# Nanobody mutations against a Rodentolepis nana PWI domain protein

The target is a PWI domain-containing protein from the tapeworm Rodentolepis nana, possibly just one domain of it. The site is mostly helical, with nonpolar side chains flanked by acidic ones.

Target sequence: MLTGSIITLTPKARQELEKWCVNKLSAFQTGNVDIPTLISVLCDMEEDQDVLECIESSFGKSQRVSNFSKAFVEKRANLMGATA

Starting nanobody: QVQLVESGGGLVQAGGSLRLSCAASGRTSRILSMGWFRQAPGKEREFVAVVRFIVRETDYAHSVKGRFTISRDNAKNTVYLQMNSLKPEDTAVYYCAVDKGPSRRAEDLYWGQGTQVTVSS

Co-folded model of the target and the binder:
Amino acid sequence: MLTGSIITLTPKARQELEKWCVNKLSAFQTGNVDIPTLISVLCDMEEDQDVLECIESSFGKSQRVSNFSKAFVEKRANLMGATA
Amino acid sequence: QVQLVESGGGLVQAGGSLRLSCAASGRTSRILSMGWFRQAPGKEREFVAVVRFIVRETDYAHSVKGRFTISRDNAKNTVYLQMNSLKPEDTAVYYCAVDKGPSRRAEDLYWGQGTQVTVSS
């Protein structure tokens, strides 16, 4: 019996996560980074390591990047409604 | 499963121009880059141009620098290849490609069916 194995954000939760990302990333030097595209990609990534790698490829490796990656994963988990 | 549709190929005289388009549809989230490859008869498929989506960077094969320009319509998942000063050596099937993941695996790379470009002397 197959069940859905991928949990996606509701439209409201996705909107809130995107808004949160815009706010958090406002402190970064964005250079030539397309912030809306980055946020859209991150919201669709399921694996924490992919999230980290995507952010690192966009901004370089740093403690700030590591901290944002962890905060993003936590924020998304909370918005998925920790329904349990 | 992303679908790629190329258009804009055809027959053109040497020195002429063509503009190729590639529209991505289906599961288009997580697209990291889009680009063009080409394959002439009897030759291996070779890289032509790429645009990265998140960090706005482009790159080109040496043989096309200064003649070809890749661009992207941000509102659509569409990229274009403007090909100027075309030479008979540019004759090939041009393939659009999409990279959807930060993984090293080929399954994150998707290909179109190709569009023929023929440059006559």

Both chains are numbered sequentially, without an antibody scheme. The target's Leu38, Val41 and Met45 provide greasy surface, and its Asp34, Asp44, Asp50 and Glu53 supply negative charge. The nanobody meets them mainly through its three binding loops, CDR1 to CDR3.

All structures and binding effects here are computed, and none is measured. Each step mutates the working design, the best nanobody up to that point, and is compared with it.

## Step 1: Ile31 to Leu, Arg52 to Gly, Phe53 to Tyr, Ile54 to Val

These CDR1 and CDR2 mutations greatly reduce predicted binding and are dropped. No reliable complex emerges. Only Ile54 has substantial contacts beforehand, packing against the target's Leu38 and Val41 and forming a backbone hydrogen bond with its Asp34, but this step cannot single out a cause.

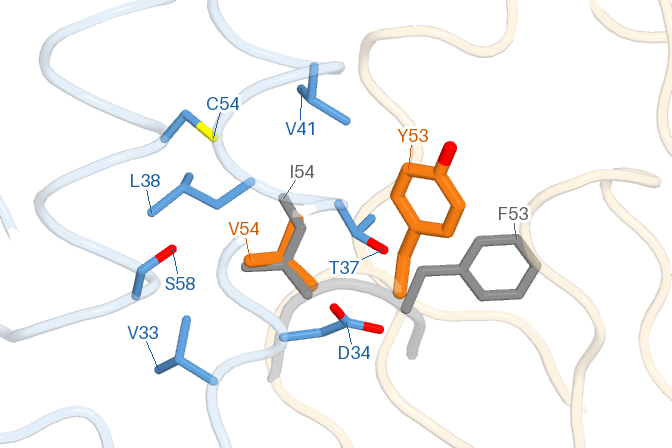
Ile54 to Val and Phe53 to Tyr near target Asp34, Thr37, Leu38 and Val41, with old side chains gray, new ones orange and target residues blue. Here and below, any dashes link polar atoms that lie close in one sampled model; the text goes by what most predictions agree on, which may be fewer bonds.

## Step 2: Arg30 to Lys, Arg52 to Lys, Phe53 to Tyr, Ile54 to Thr

This set is inferior by the score and is discarded. Its placement on the target is uncertain. Lysine keeps the charge with which Arg30 pairs with target Asp50, though with shorter reach, while threonine brings a hydroxyl to a greasy contact. Either could contribute.

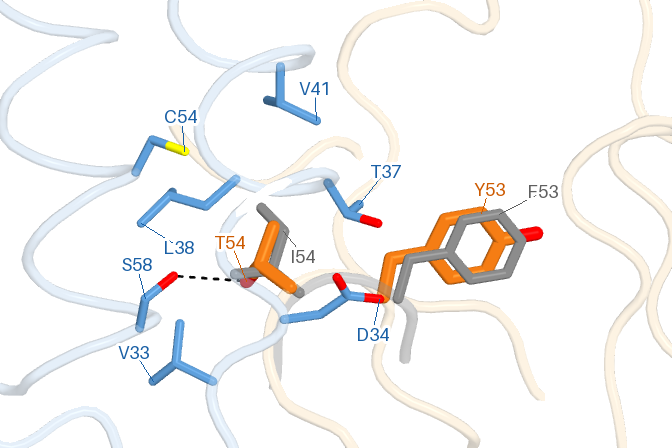
Ile54 to Thr and Phe53 to Tyr near target Asp34, Leu38 and Val41.

## Step 3: Ile54 to Val

Alone, Ile54 to Val greatly improves predicted binding and enters the working design. Valine, one carbon smaller, keeps the backbone bond to target Asp34 and the packing on Leu38 and Val41. Elsewhere, binder Leu32 gains contact with target Met45, and binder Pro102 with target Cys54, suggesting that the loops now settle more closely. The loss in step 1 thus appears to involve valine's companions.

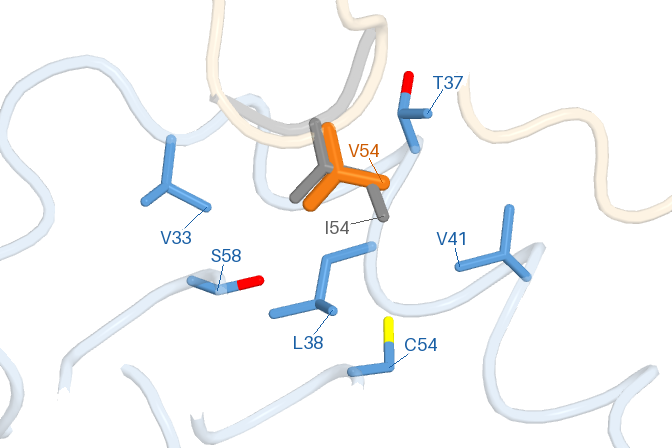
Ile54 to Val beside target Leu38 and Val41.

## Step 4: Ser103 to Gly

Predicted binding improves with Ser103 to Gly in CDR3, and the mutation is kept. Serine hydrogen-bonds to target Glu53, and glycine does so through its backbone. The hydroxyl is evidently dispensable, and added flexibility may help the loop meet the carboxylate.

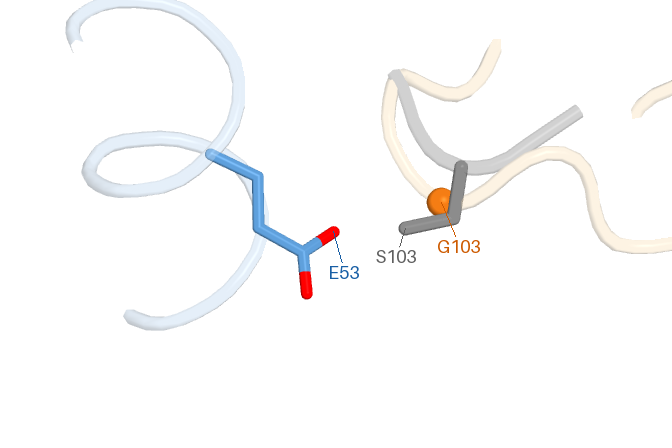
Ser103 to Gly beside target Glu53.

## Step 5: Glu57 to Gly, Gly103 to Lys, Arg104 to Gly, Arg105 to Leu

The combination is superior by the score, and all four mutations carry forward. Lys103 lies against the target's Glu53 and Ser57, replacing glycine's backbone bond, while Gly57, Gly104 and Leu105 make no lasting contact. Arg105's salt bridge to target Asp50 disappears, as does some packing by binder Ser29, Arg30 and Pro102. Adding lysine and removing glutamate plausibly suit an acidic site, but no mutation can be credited individually.

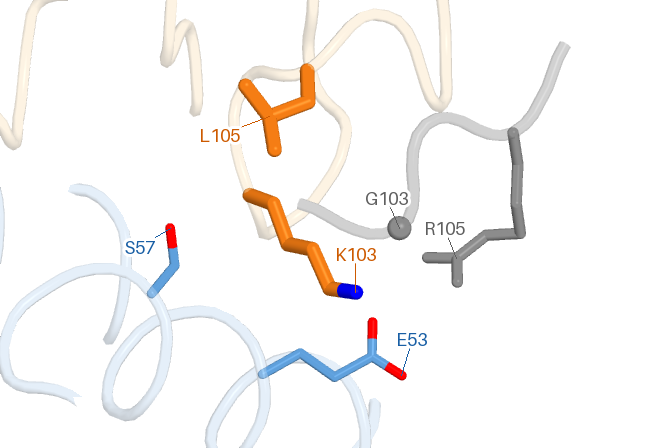
Gly103 to Lys and Arg105 to Leu near target Glu53 and Ser57, with the old binder overlaid on the new pose.

## Step 6: Val54 to Thr

Val54 to Thr sharply reduces predicted binding, so valine stays. The model no longer docks the nanobody convincingly. Threonine has nearly valine's shape but trades a methyl for a hydroxyl, which points to polarity as the problem beside target Leu38.

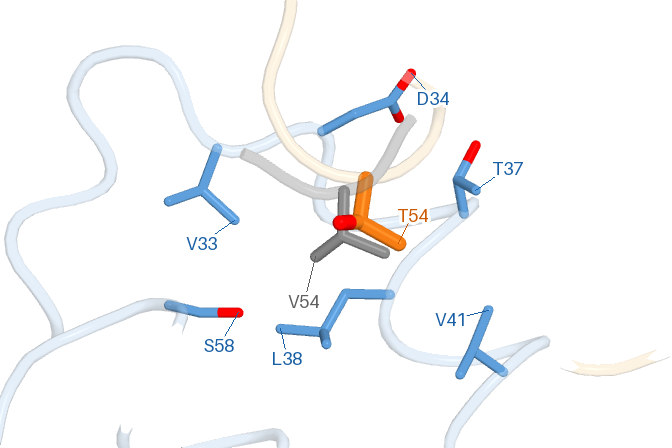
Val54 to Thr near target Asp34, Leu38 and Val41.

## Step 7: Arg30 to Tyr

Tyrosine at this CDR1 position is far inferior by the score and is rejected. It still rests on the target's Asp44 and Met45, but the neutral ring loses arginine's salt bridge and packing with Asp50, a likely cause. Binder Leu32 also leaves target Met45, and Lys103 leaves target Ser57.

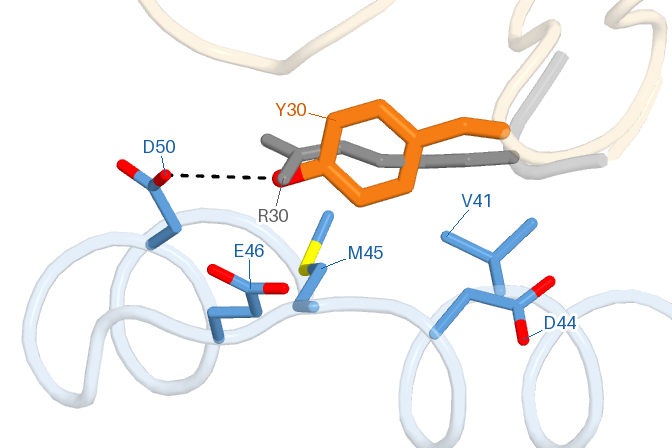
Arg30 to Tyr among target Asp44, Met45 and Asp50.

## Step 8: Ile31 to Leu

Predicted binding falls steeply with Ile31 to Leu, which is not kept. Both isomers merely graze target Val41, so direct contact explains little. Binder Leu32 again loses target Met45, and Lys103 loses target Ser57, hinting that isoleucine's branching helps shape CDR1 and position the nanobody.

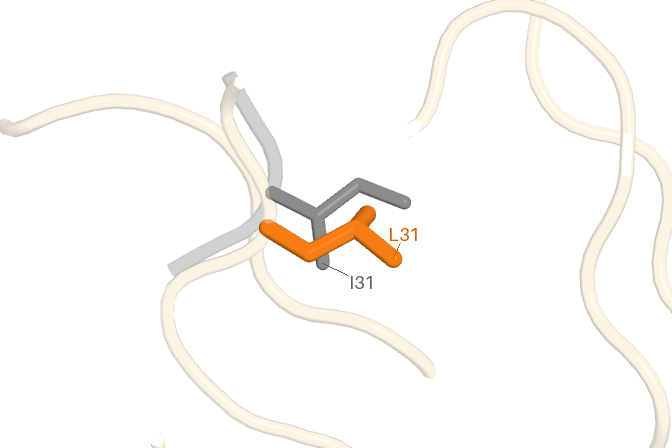
Ile31 to Leu, with no target residue near enough to draw.

## Step 9: Leu32 to Ile, Phe53 to Leu, Val54 to Pro, Pro102 to Leu

Together these mutations strongly reduce predicted binding and are set aside. No dependable pose results. They alter all three loops, including Leu32's contact with the target's Val41 and Met45. Proline lacks a backbone NH and might disturb the bond from position 54 to target Asp34, although the effects cannot be separated.

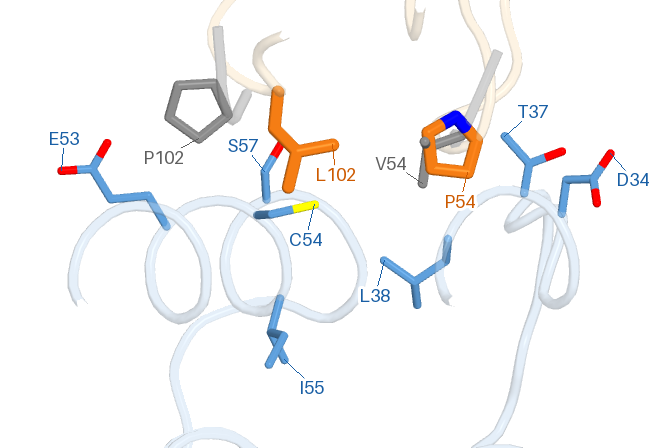
Val54 to Pro and Pro102 to Leu near target Asp34, Leu38 and Glu53, with the variant overlaid on the earlier pose.

## Step 10: Arg56 to Leu

Arg56 to Leu in CDR2 leaves predicted binding essentially unchanged, and arginine remains. Leucine gives up the salt bridge to target Asp34 but still packs there, keeps the backbone hydrogen bond to target Asn32 and adds packing on that residue. The charge pair seems to contribute little, or the new packing offsets its loss.

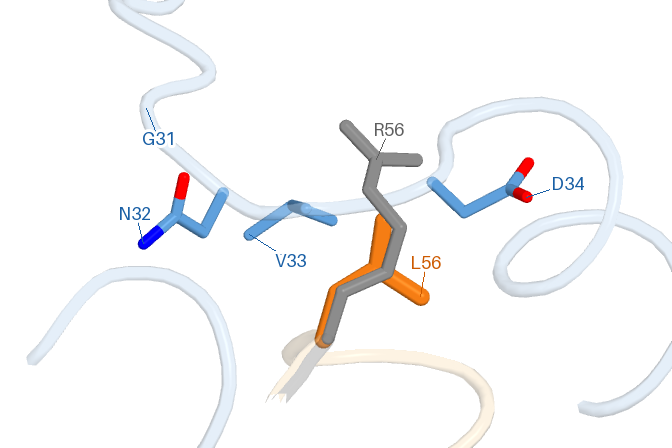
Arg56 to Leu beside target Asn32 and Asp34.

## Step 11: Ile31 to Tyr

The Ile31 to Tyr variant is far inferior by the score and is dropped. The ring only brushes the target's Thr37 and Val41. Its neighbors suffer: Arg30 loses its salt bridge to target Asp50, and both Arg30 and Leu32 leave target Met45. New contacts, including a bridge from Lys103 to target Glu53, do not compensate. As with leucine, the harm appears indirect.

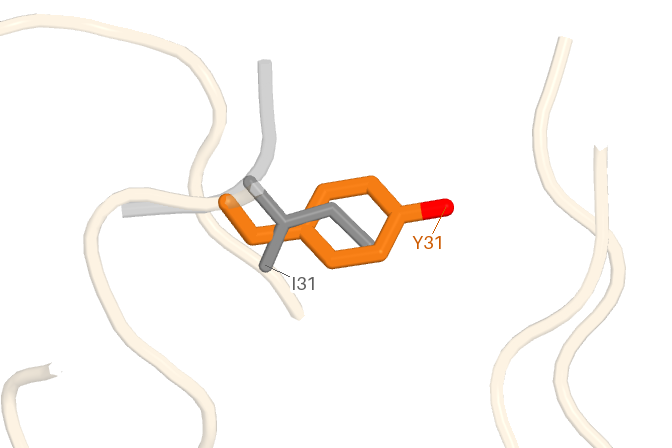
Ile31 to Tyr, with no target residue within drawing range.

## Step 12: Pro102 to Ser

Replacing Pro102 with serine reduces predicted binding severely, and proline is retained. Its ring sits against the target's Asp50 and Glu53, whereas the serine variant finds no well-defined placement. Proline probably supplies both a compact packing surface and rigidity in CDR3.

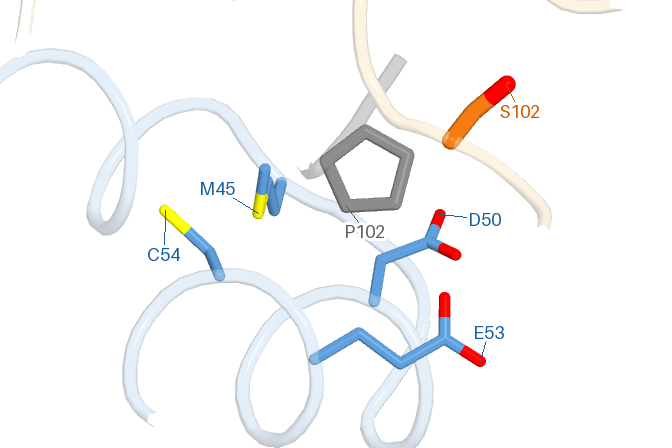
Pro102 to Ser near target Met45, Asp50, Glu53 and Cys54.

## Step 13: Lys100 to Leu, Lys103 to Arg, Leu105 to Arg, Ala106 to Ile

Predicted binding is much reduced by this CDR3 set, which is discarded. Arg103 only skims target Asp50, giving up lysine's packing on Glu53 and Ser57. The other three positions have no stable target contact before or after. Binder Ser29 gains a hydrogen bond to target Asp44, but Leu32 loses target Met45.

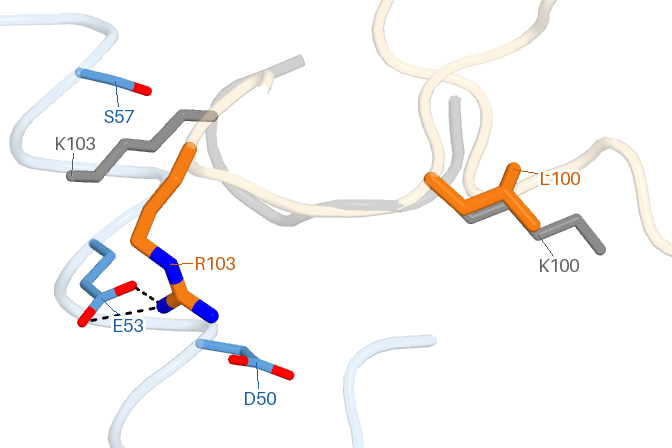
Lys103 to Arg and Lys100 to Leu, with target Asp50, Glu53 and Ser57.

## Step 14: Leu32 to Phe, Val54 to Leu, Val55 to Ala, Pro102 to Phe

This group is far inferior by the score and goes no further. The complex cannot be modelled with confidence. Three contact residues grow, possibly crowding the interface, while alanine shortens the side chain that meets target Ser58.

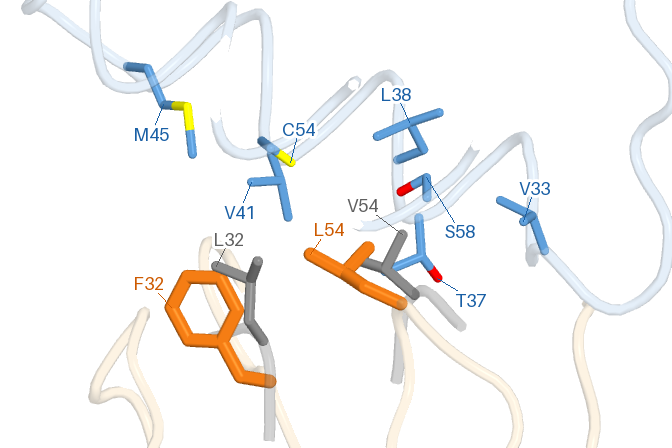
Val54 to Leu and Leu32 to Phe near target Leu38, Val41 and Met45.

## Step 15: Arg30 to Phe, Phe53 to Val, Val54 to Asn, Arg56 to Pro

These four mutations bring a large reduction in predicted binding and are rejected. The binding mode is unresolved. Position 30 loses its charge and position 54 turns polar, echoing steps 7 and 6, while proline may strain the backbone that bonds to target Asn32.

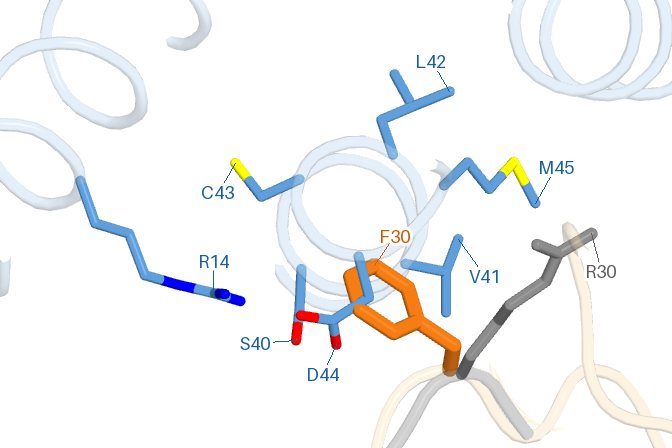
Arg30 to Phe near target Val41, Asp44 and Met45, with the variant overlaid on the earlier pose.

## Step 16: Ile31 to Leu, Leu32 to Val, Arg56 to Glu, Pro102 to Phe

Predicted binding drops heavily with this combination, and the working design stands. No trustworthy arrangement is found. Ile31 to Leu is already costly alone, and Glu56 would place a negative charge beside target Asp34, where repulsion is expected.

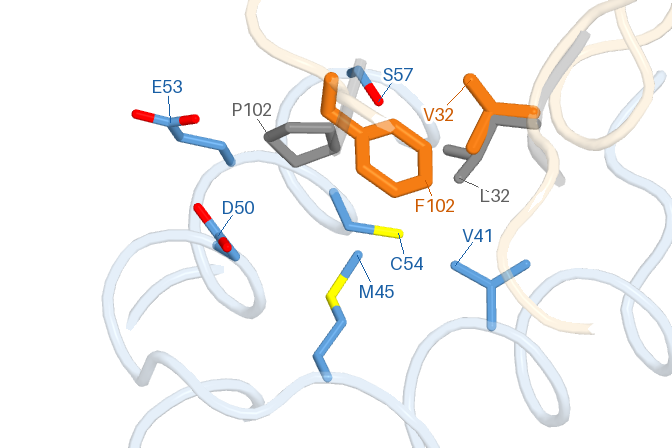
Pro102 to Phe and Leu32 to Val near target Val41, Met45, Asp50 and Glu53.

## Step 17: Lys103 to Arg

By itself, Lys103 to Arg is inferior by the score, so lysine stays. Arginine forms salt bridges with the target's Asp50 and Glu53 and still packs on Glu53, but loses Ser57. The contacts do not clearly explain the decline, and extra charge pairs evidently guarantee no predicted gain.

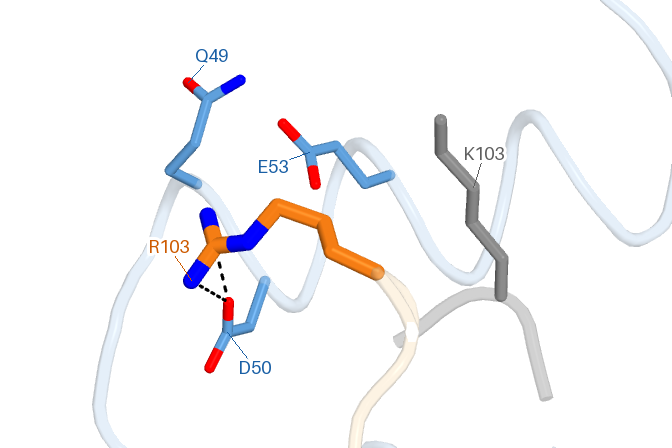
Lys103 to Arg near target Asp50 and Glu53, with the old binder overlaid on the new pose.

## Step 18: Val55 to Gly

Val55 to Gly greatly reduces predicted binding and is not adopted. Valine packs against target Ser58, while the glycine variant has no reliable pose. Removing the side chain probably costs that packing and loosens CDR2 between the backbone bonds at positions 54 and 56.

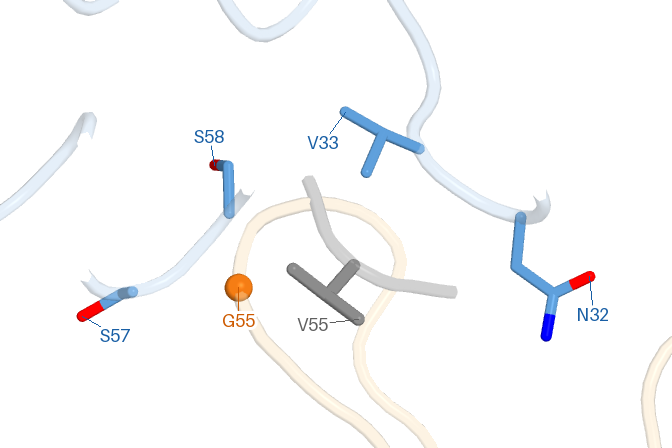
Val55 to Gly near target Ser57 and Ser58.

## Step 19: Val54 to Ile

Restoring isoleucine at position 54 is far inferior by the score, and valine is kept. Isoleucine preserves the contacts with the target's Asp34 and Leu38 and also reaches Val41, which valine no longer does in the working design. However, binder Arg30 and Leu32 lose target Met45, and Pro102 loses target Glu53. Consistent with step 3, the extra carbon seems to hold the other loops away.

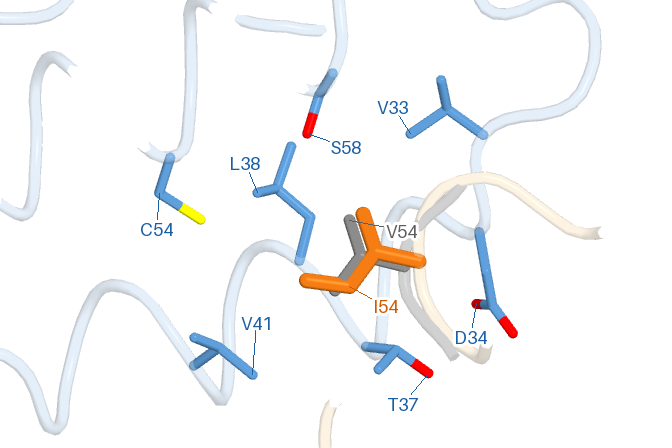
Val54 to Ile beside target Leu38 and Val41.

## The resulting design

The best design overall comes from step 5. Relative to the start, it carries Ile54 to Val, Glu57 to Gly, Ser103 to Lys, Arg104 to Gly and Arg105 to Leu. Its predicted binding is greatly improved, and its interface is modelled with confidence.

Final sequence: QVQLVESGGGLVQAGGSLRLSCAASGRTSRILSMGWFRQAPGKEREFVAVVRFVVRGTDYAHSVKGRFTISRDNAKNTVYLQMNSLKPEDTAVYYCAVDKGPKGLAEDLYWGQGTQVTVSS

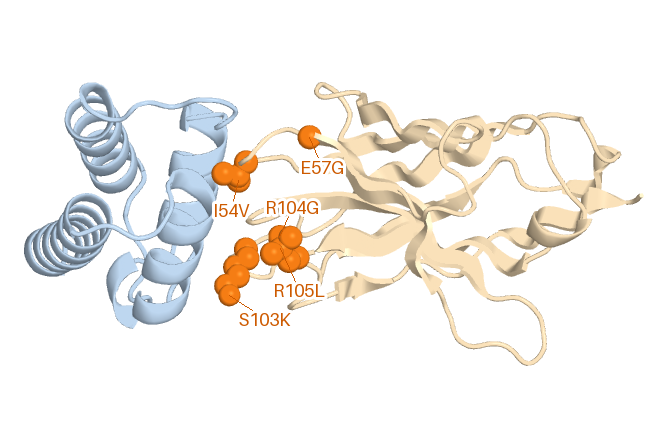
The whole final complex, with the target pale blue, the binder pale orange and side chains that differ from the start as orange spheres.

## What the target wants from a binder

In CDR2, the predictions favor a small, nonpolar valine at position 54, packed on target Leu38 with its backbone bonded to Asp34. Val55 covers target Ser58. Position 56 bonds to target Asn32 through its backbone and accepts arginine or leucine.

In CDR1, they favor Arg30, charge-paired with target Asp50, and Ile31, apparently as loop support. Leu32 covers the target's Val41 and Met45. It is never mutated alone, but its Met45 contact vanishes in several inferior variants. In CDR3, they favor the rigid Pro102 against the target's Asp50 and Glu53, followed by lysine rather than arginine.

The predictions argue against extra bulk or polarity at binder position 54, tyrosine at 30, leucine or tyrosine at 31, glycine at 55 and serine at 102. Overall, they favor side chains that let all three loops sit on the target together, even at the cost of a local contact or salt bridge.